User: What chemical problem does this site pose? The target is an endonuclease/exonuclease/phosphatase domain-containing protein from a Thermoplasmata archaeon.

Target sequence: MDVYDADALRNTIGFHEREREALSYLREWGFVDLFRVKNKKLKEYTWWDYRNASFRRNMGMRVDHIWSSEKLAKRCITCTIAREMRGMPKPSDHVPVIATIA

Starting 82-residue minibinder: QRPPREVVEPPIEVALGAPPAEPRSLATFRRLVDEDGVDPDLVIMQANLFPGDPGAKRPELRVAFYDVAEGRPLTDAERRLQ

Predicted starting complex, target first:
Amino acid sequence: MDVYDADALRNTIGFHEREREALSYLREWGFVDLFRVKNKKLKEYTWWDYRNASFRRNMGMRVDHIWSSEKLAKRCITCTIAREMRGMPKPSDHVPVIATIA
Amino acid sequence: QRPPREVVEPPIEVALGAPPAEPRSLATFRRLVDEDGVDPDLVIMQANLFPGDPGAKRPELRVAFYDVAEGRPLTDAERRLQ
Repeated sequence: MDVYDADALRNTIGFHEREREALSYLREWGFVDLFRVKNKKLKEYTWWDYRNASFRRNMGMRVDHIWSSEKLAKRCITCTIAREMRGMPKPSDHVPVIATIA
Repeated sequence: QRPPREVVEPPIEVALGAPPAEPRSLATFRRLVDEDGVDPDLVIMQANLFPGDPGAKRPELRVAFYDVAEGRPLTDAERRLQ
């Protein structure tokens, strides 16, 4: 395990900046983040570390995204995170993002 | 007239839970549009950010493309891409 896996995700300004930089290419191409277009609520995540009771403490990150052009985003009806799947037996540390498009 | 709806057809549901099998780039997407005739307004992009392997200096961005008009993902094998 990288010594910074959990702490890097919670406390690193450098990781957040590199994350923003990686996504800036998508924005420069004209793509938009469908979950953010349809939802303004904070603290909704797709991934939580298995360790440190991260899921119960909601110490996660939204690292799985669906992006589209602005035109296609207007056809998006819903974009949701299936958080409840993390409560299943032997769950993945990621949960799905689900978009419904007309 | 485009509003309120394009074509009346059933909604397409895309569930993206698994990371994409292979990393992609925007250059790959540009090639799909320019050379293979993919309509960028009919494609969604799954983007996953990983912290990377131990020792990695930056998060890894992995992408996959899904064609909403055909209701299925685009893959190198399925789209005859290199």

Model: The site combines strands, whose backbones need precisely aligned hydrogen-bond partners, with helices bearing both hydrophobic and charged side chains. A binder must satisfy both surfaces at once. All structures and binding effects here are computed, not measured. Target residues are labelled as such; all others are the binder's. Each candidate is made from the baseline, the best design so far, and replaces it only by improving on it.

User: P11, in a loop, touches target I77 and T100; strand residue A15 grazes target V97 and I98; loop residue D41 hydrogen-bonds to target S69 and rests against target K71. How do P11→I, A15→M and D41→K change affinity?

Model: They probably lower it. No reliable binding arrangement emerges. Lysine may be repelled by target K71, but its effect is not isolated.

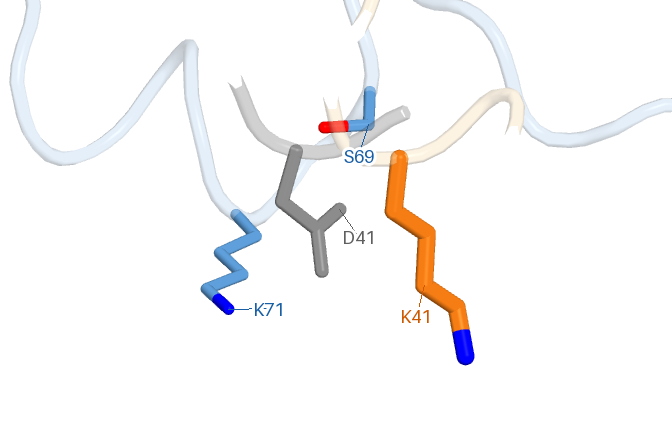
D41→K near target S69 and K71, with the old side chain gray, the new one orange and target residues blue. Each close-up shows one of several predicted models, with close polar atoms joined by dashes; the discussion ignores those that don't recur across predictions.

User: Loop residue E6 grazes target A102. In the strands, I12 pairs backbones with target I101, and N48 hydrogen-bonds to target D64. Is the E6→F, P11→A, I12→Q, N48→D candidate a stronger binder?

Model: No, it is predicted to be equivalent. The binder shifts: positions 11 and 12 disengage, F6 takes over V14's backbone bond to target A99, and D48 faces the like-charged target D64. Gains may offset losses.

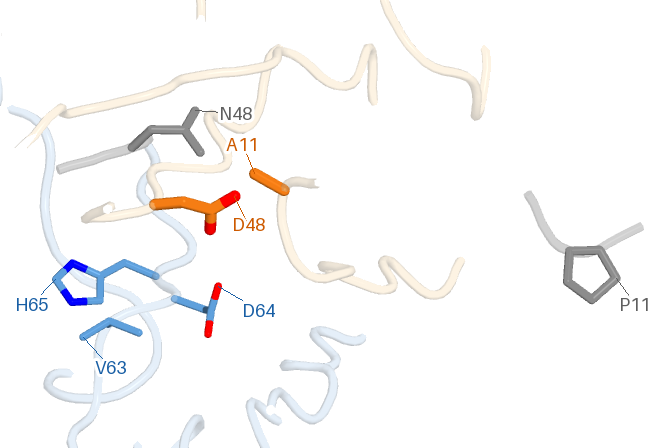
P11→A and N48→D with target V63, D64 and H65, the old binder overlaid on the new pose.

User: M45, in the second strand, contacts target L26, F31 and W67, pairing backbones with the last. Say what M45→A with N48→T does to the interaction.

Model: The pair tightens the predicted interaction and enters the baseline. A45 keeps the backbone bond and the contact with target F31, while T48 still bonds to target D64. Less bulk may let the strand settle, and threonine favors strands, but neither can be credited alone.

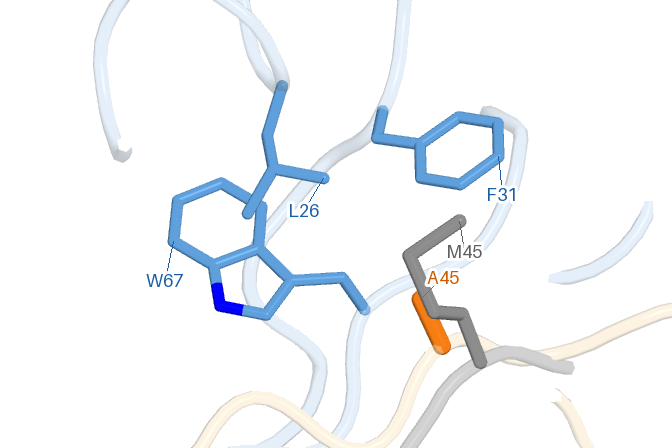
M45→A beside target L26, F31 and W67.

User: Loop residue P19 lies against target H94. How does P19→A change affinity?

Model: It probably leaves it unchanged. Alanine gives up that contact, which suggests it contributes little. P19 stays.

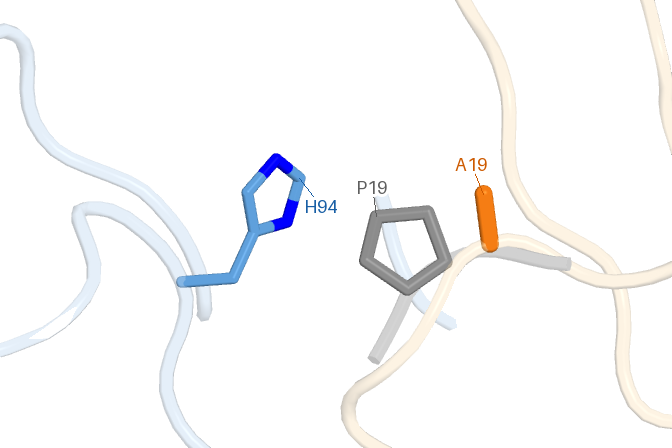
P19→A beside target H94.

User: Strand residue E13 touches target I98, and helix residue F29 touches target W29 and F31. Strand residue L49 contacts target E19 and V63, pairing backbones with the latter. Do E13→Q, F29→L and L49→E make a stronger binder?

Model: No, an equivalent one is expected. Those contacts persist, and E49 adds a hydrogen bond to target H65, perhaps offsetting repulsion from target E19.

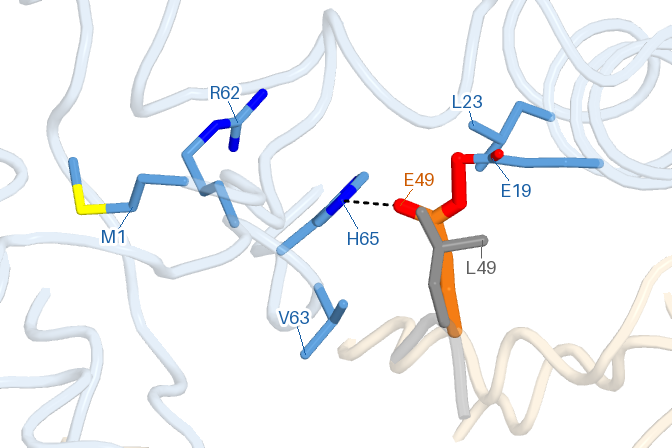
L49→E among target M1, E19, L23, R62, V63 and H65.

User: Loop residue P54 has no lasting contact, and L61, in the third strand, touches target A22. Say what D41→S, P54→L and L61→V do.

Model: They loosen the modelled interaction, although V61 adds contact with target L23. S41 reaches target S69 through a backbone bond but leaves target K71. Losing the negative charge beside that lysine may contribute.

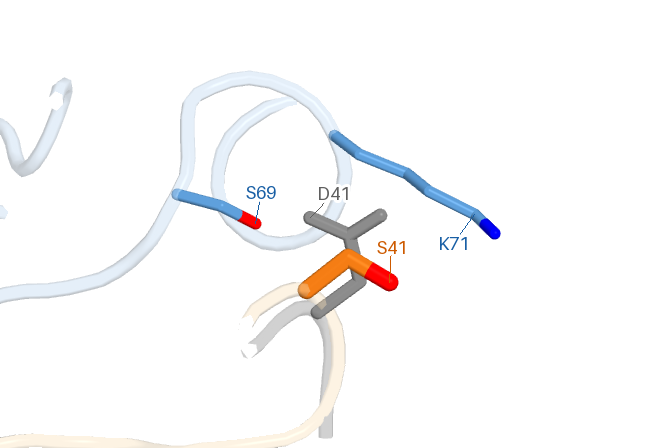
D41→S beside target S69 and K71.

User: Strand residue A47 pairs backbones with target H65, and loop residue P59 touches target F15. How do A47→N, P54→G and P59→V change affinity?

Model: They probably lower it greatly, and the binder cannot be placed reliably. Asparagine may fit poorly near hydrophobic target residues, while removing both prolines may slacken the loop.

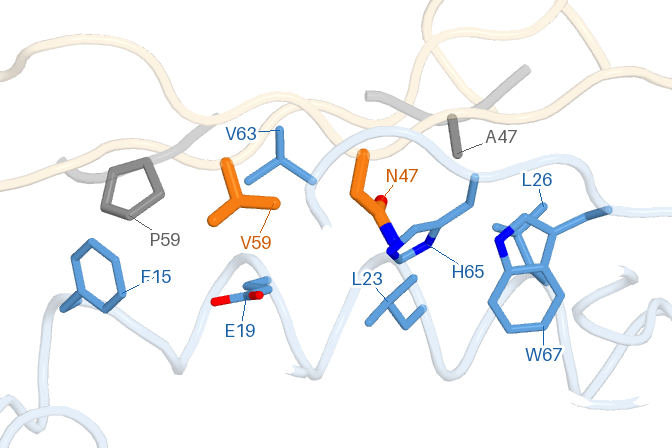
A47→N and P59→V overlaid on the earlier pose, with target F15, L23, L26, H65 and W67.

User: In the loops, L42 grazes target L72 and R75, and V68 touches target I101. Is the D41→Q, L42→I, V68→L candidate stronger?

Model: No, it is predicted to be weaker. Q41 still meets target S69 and K71, I42 grazes target L72, and L68 rests on that leucine, while I44 loses target I66. Lost charge or added bulk could be responsible.

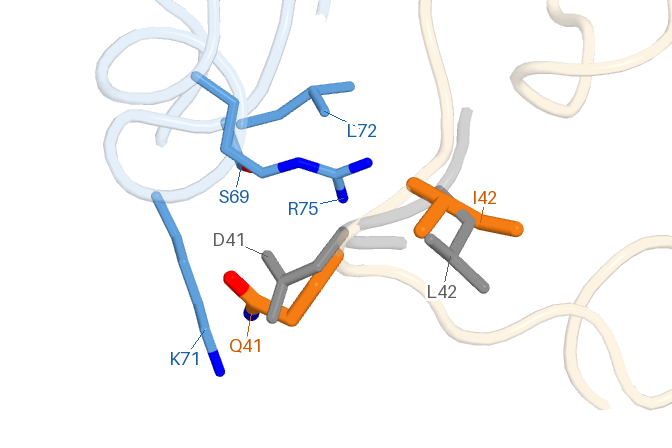
D41→Q and L42→I near target S69, K71, L72 and R75.

User: V14, in the first strand, pairs backbones with target A99. Say what V14→I does.

Model: It tightens the computed interaction and joins the baseline. The backbone bond is unchanged, so the contacts offer no clear explanation. Isoleucine may fill space better while retaining valine's preference for strands.

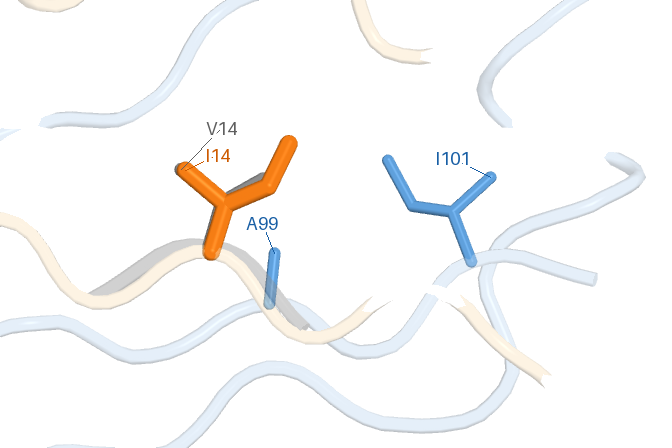
V14→I beside target A99 and I101.

User: Along that strand, I12 pairs with target I101, E13 touches target I98, and G17 grazes target H94 and P96. Loop residue A18 has no stable partner. How do I12→L, E13→R, G17→R and A18→G change affinity?

Model: They probably raise it, and all four carry forward. L12 and R13 keep the old contacts, G18 brushes target D64 and H94, and R17 lies across target S92, H94, V95 and P96. That added coverage is a plausible cause, though not an isolated one.

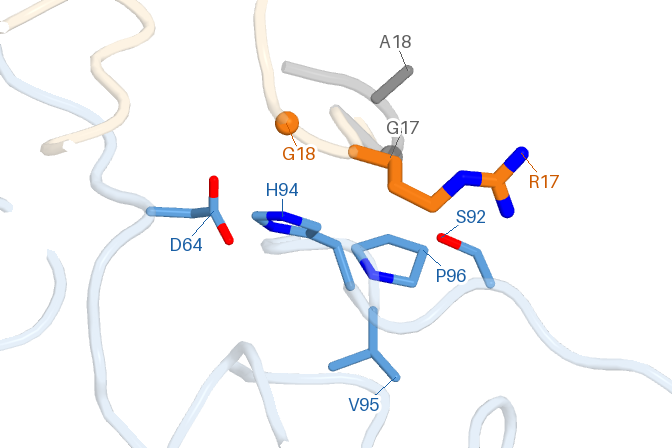
G17→R and A18→G with target D64, S92, H94, V95 and P96.

User: R17 now covers that target loop, while I14, A45 and T48 hydrogen-bond to target A99, W67 and D64, respectively. Is the I14→A, R17→G, A45→P, T48→V candidate stronger?

Model: No, it is predicted to be far weaker, with no dependable placement. Proline lacks the backbone NH used in strand pairing, valine lacks threonine's hydroxyl, and the other substitutions remove packing surface. Any of these could matter.

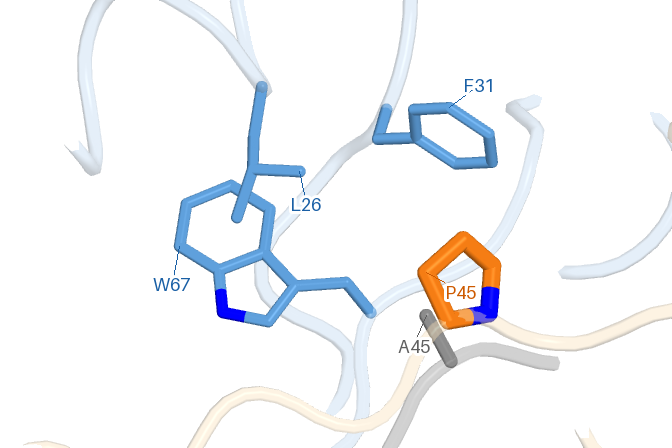
A45→P beside target L26, F31 and W67.

User: Among loop residues, V68 touches target L72, while V8 and T75 make no lasting contact. Say what V8→L, V68→A and T75→A do.

Model: They tighten the predicted interaction, giving a new baseline. A68 still touches target L72, and L8 and A75 remain unengaged. Packing shifts elsewhere, with I14 gaining target A99, L16 gaining target I66, and I44 moving to target I101. A smaller residue at 68 may allow closer seating, though the other substitutions could contribute.

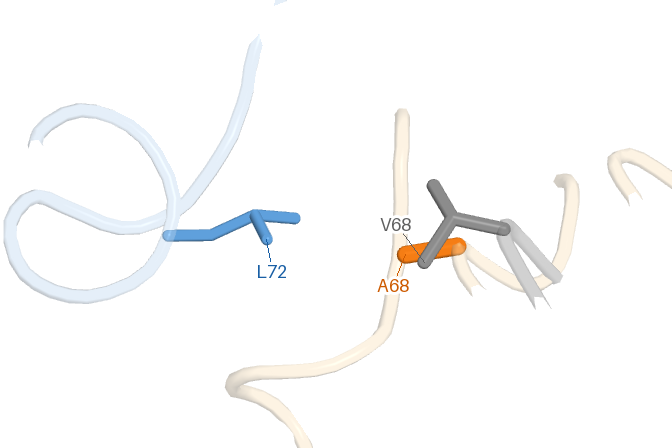
V68→A beside target L72.

User: Strand residue L16 touches target I66 and pairs with target V97. In the loops, D41 holds target S69 and K71, R58 has no stable partner, and P59 touches target R18 and E19. How do L16→M, D41→W, R58→W and P59→D change affinity?

Model: They probably lower it sharply, leaving no trustworthy pose. Tryptophan removes the charge beside target K71, and D59 may repel target E19, but the causes cannot be separated.

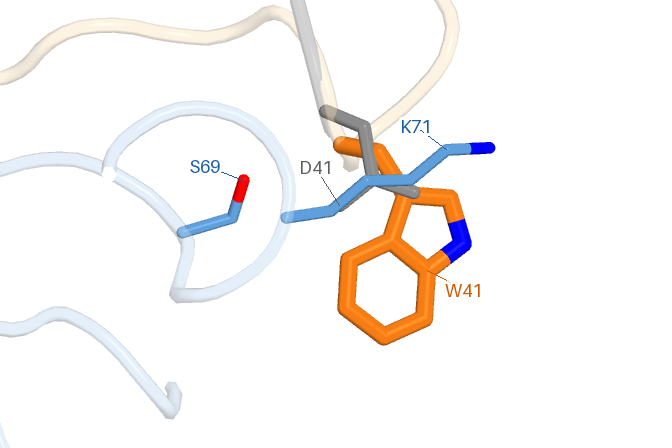
D41→W beside target S69 and K71.

User: Helix residue L26 touches target Y25 and W29. L42 only grazes target L72 and R75, as strand residue Q46 does target H65 and loop residue D53 does target R18. Do L26→E, L42→Y, Q46→F and D53→A make a stronger binder?

Model: No, a weaker one is expected. Y42 hydrogen-bonds to target K71 and R75, F46 meets target I66, and A53 brushes target F15. However, E26 loses target Y25, L16 loses target I66, and R17 loses target S92 and H94. These losses may outweigh the gains.

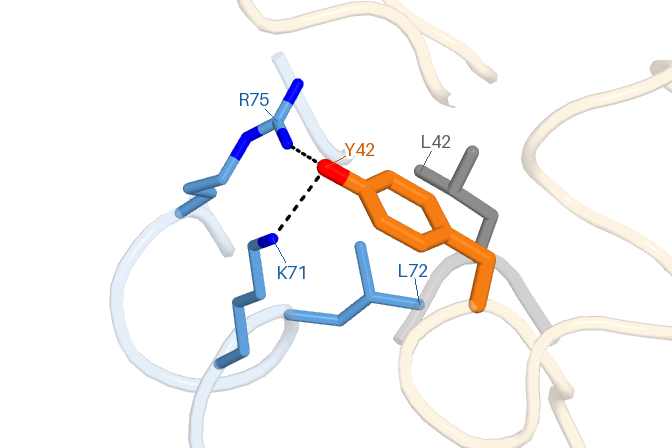
L42→Y beside target K71, L72 and R75.

User: V43, on the same strand as Q46, lightly contacts target F31, W67, S68 and L72. Say what V43→L with Q46→L does.

Model: The pair loosens the modelled interaction. L43 settles on target F31 and L46 on target I66, but I14, A15 and L16 lose packing on target A99, I98 and I66. Like phenylalanine, leucine at 46 may compete with L16 for the same surface.

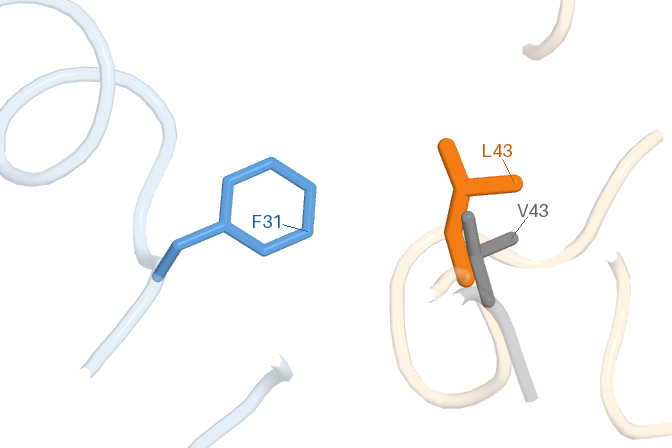
V43→L beside target F31.

User: L49 rests against target E19 and pairs backbones with target V63. How does L49→G change affinity?

Model: It probably lowers it greatly. G49 merely brushes target F15, its backbone bond disappears, and the binder shifts. Since glutamate is tolerated here in combination, the likely need is a side chain that steadies the strand, whether hydrophobic or not.

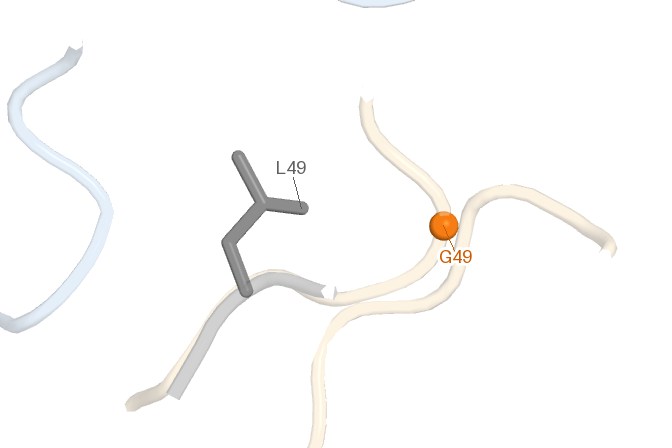
L49→G with the old binder overlaid on the new pose and no target residue close enough to draw.

User: A15 touches target I98, while helix residues A27, D36 and E78 have no lasting contacts. Is the A15→V, A27→D, D36→L, E78→P candidate stronger?

Model: No, it is predicted to be weaker. V15 keeps target I98, D27 grazes target W29, and L36 and P78 stay unengaged. I14 and R17 lose packing, perhaps because valine nudges their strand; proline could also disturb its helix.

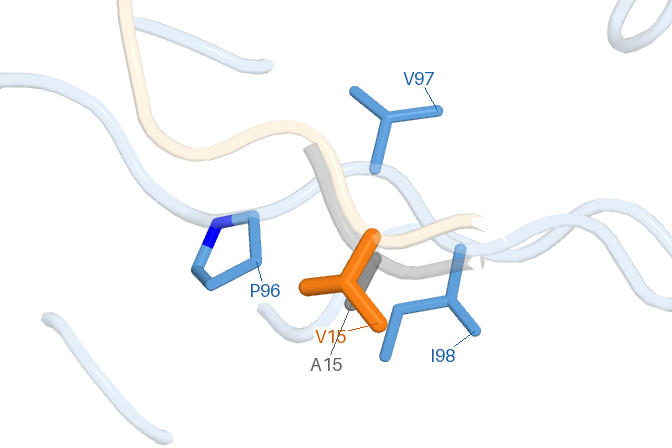
A15→V beside target P96, V97 and I98.

User: A47 meets target H65 through its backbone. Say what A47→F does.

Model: It loosens the computed interaction, even though F47 keeps that bond and adds contacts with target L23, L26, H65 and W67. Together with the asparagine candidate, this suggests a space that accepts larger side chains only with strain.

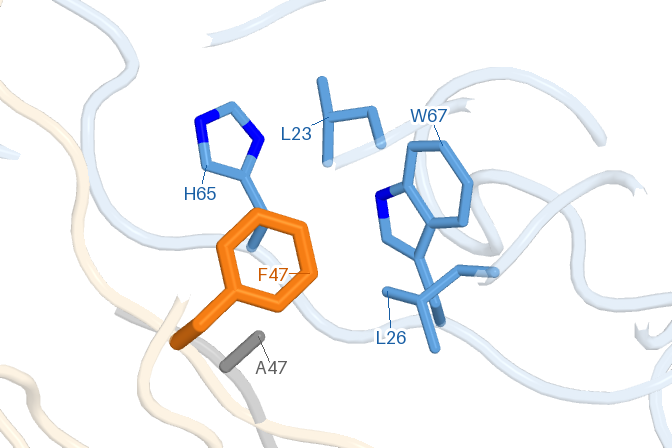
A47→F among target L23, L26, H65 and W67.

User: Binder L26 lies against target Y25 and W29, and strand residue I44 against target I101. How do L26→V and I44→M change affinity?

Model: They probably lower it greatly. V26 keeps both partners, M44 switches to target I66, and L61 loses target L26. These modest changes hardly explain so large a drop. Possibly valine suits the helix less well, and flexible methionine supports the strand less firmly.

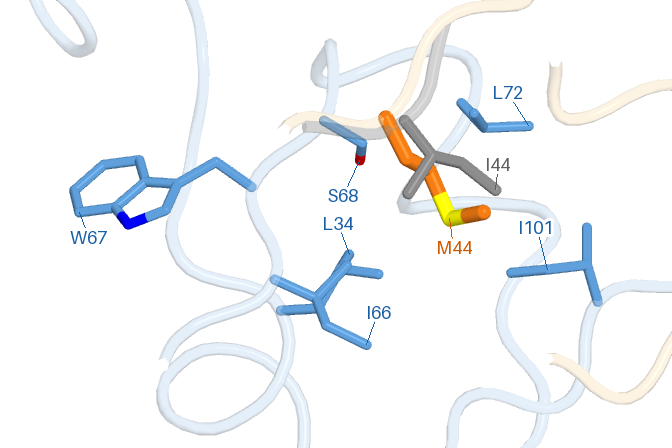
I44→M among target L34, I66, W67, S68, L72 and I101.

User: Which design is best overall?

Model: The baseline carrying V8→L, I12→L, E13→R, V14→I, G17→R, A18→G, M45→A, N48→T, V68→A and T75→A. It is predicted to bind far better than the start, with a confidently modelled interface.

Its sequence: QRPPREVLEPPLRIALRGPPAEPRSLATFRRLVDEDGVDPDLVIAQATLFPGDPGAKRPELRVAFYDAAEGRPLADAERRLQ

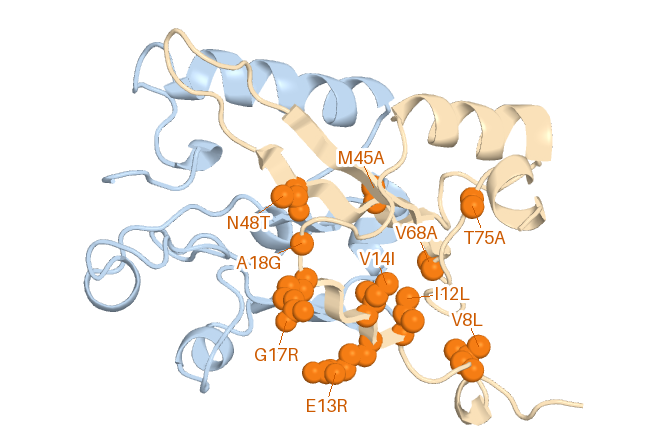
The whole final complex, with the target pale blue, the binder pale orange and side chains that differ from the start as orange spheres.

User: What does this target want from a binder?

Model: The predictions favor backbone pairing along two strands: binder positions 12, 14 and 16 with target I101, A99 and V97, and positions 45, 47 and 49 with target W67, H65 and V63. Single substitutions support isoleucine at 14, a small alanine at 47 and a side chain at 49.

Less directly, they favor alanine at 45 and 68, threonine at 48 beside target D64, arginine at 17 across the target's loop, and aspartate at 41 beside target S69 and K71. Hydrophobic residues at 26 and 29 cover the aromatic target Y25, W29 and F31, and isoleucine at 44 appears worth keeping.

They disfavor glycine at 49 and bulk at 47 and, on evidence from combined substitutions, proline at 45, large hydrophobic residues at 46 and loss of the negative charge at 41. Extra contacts appear useful only when both strands remain comfortably seated.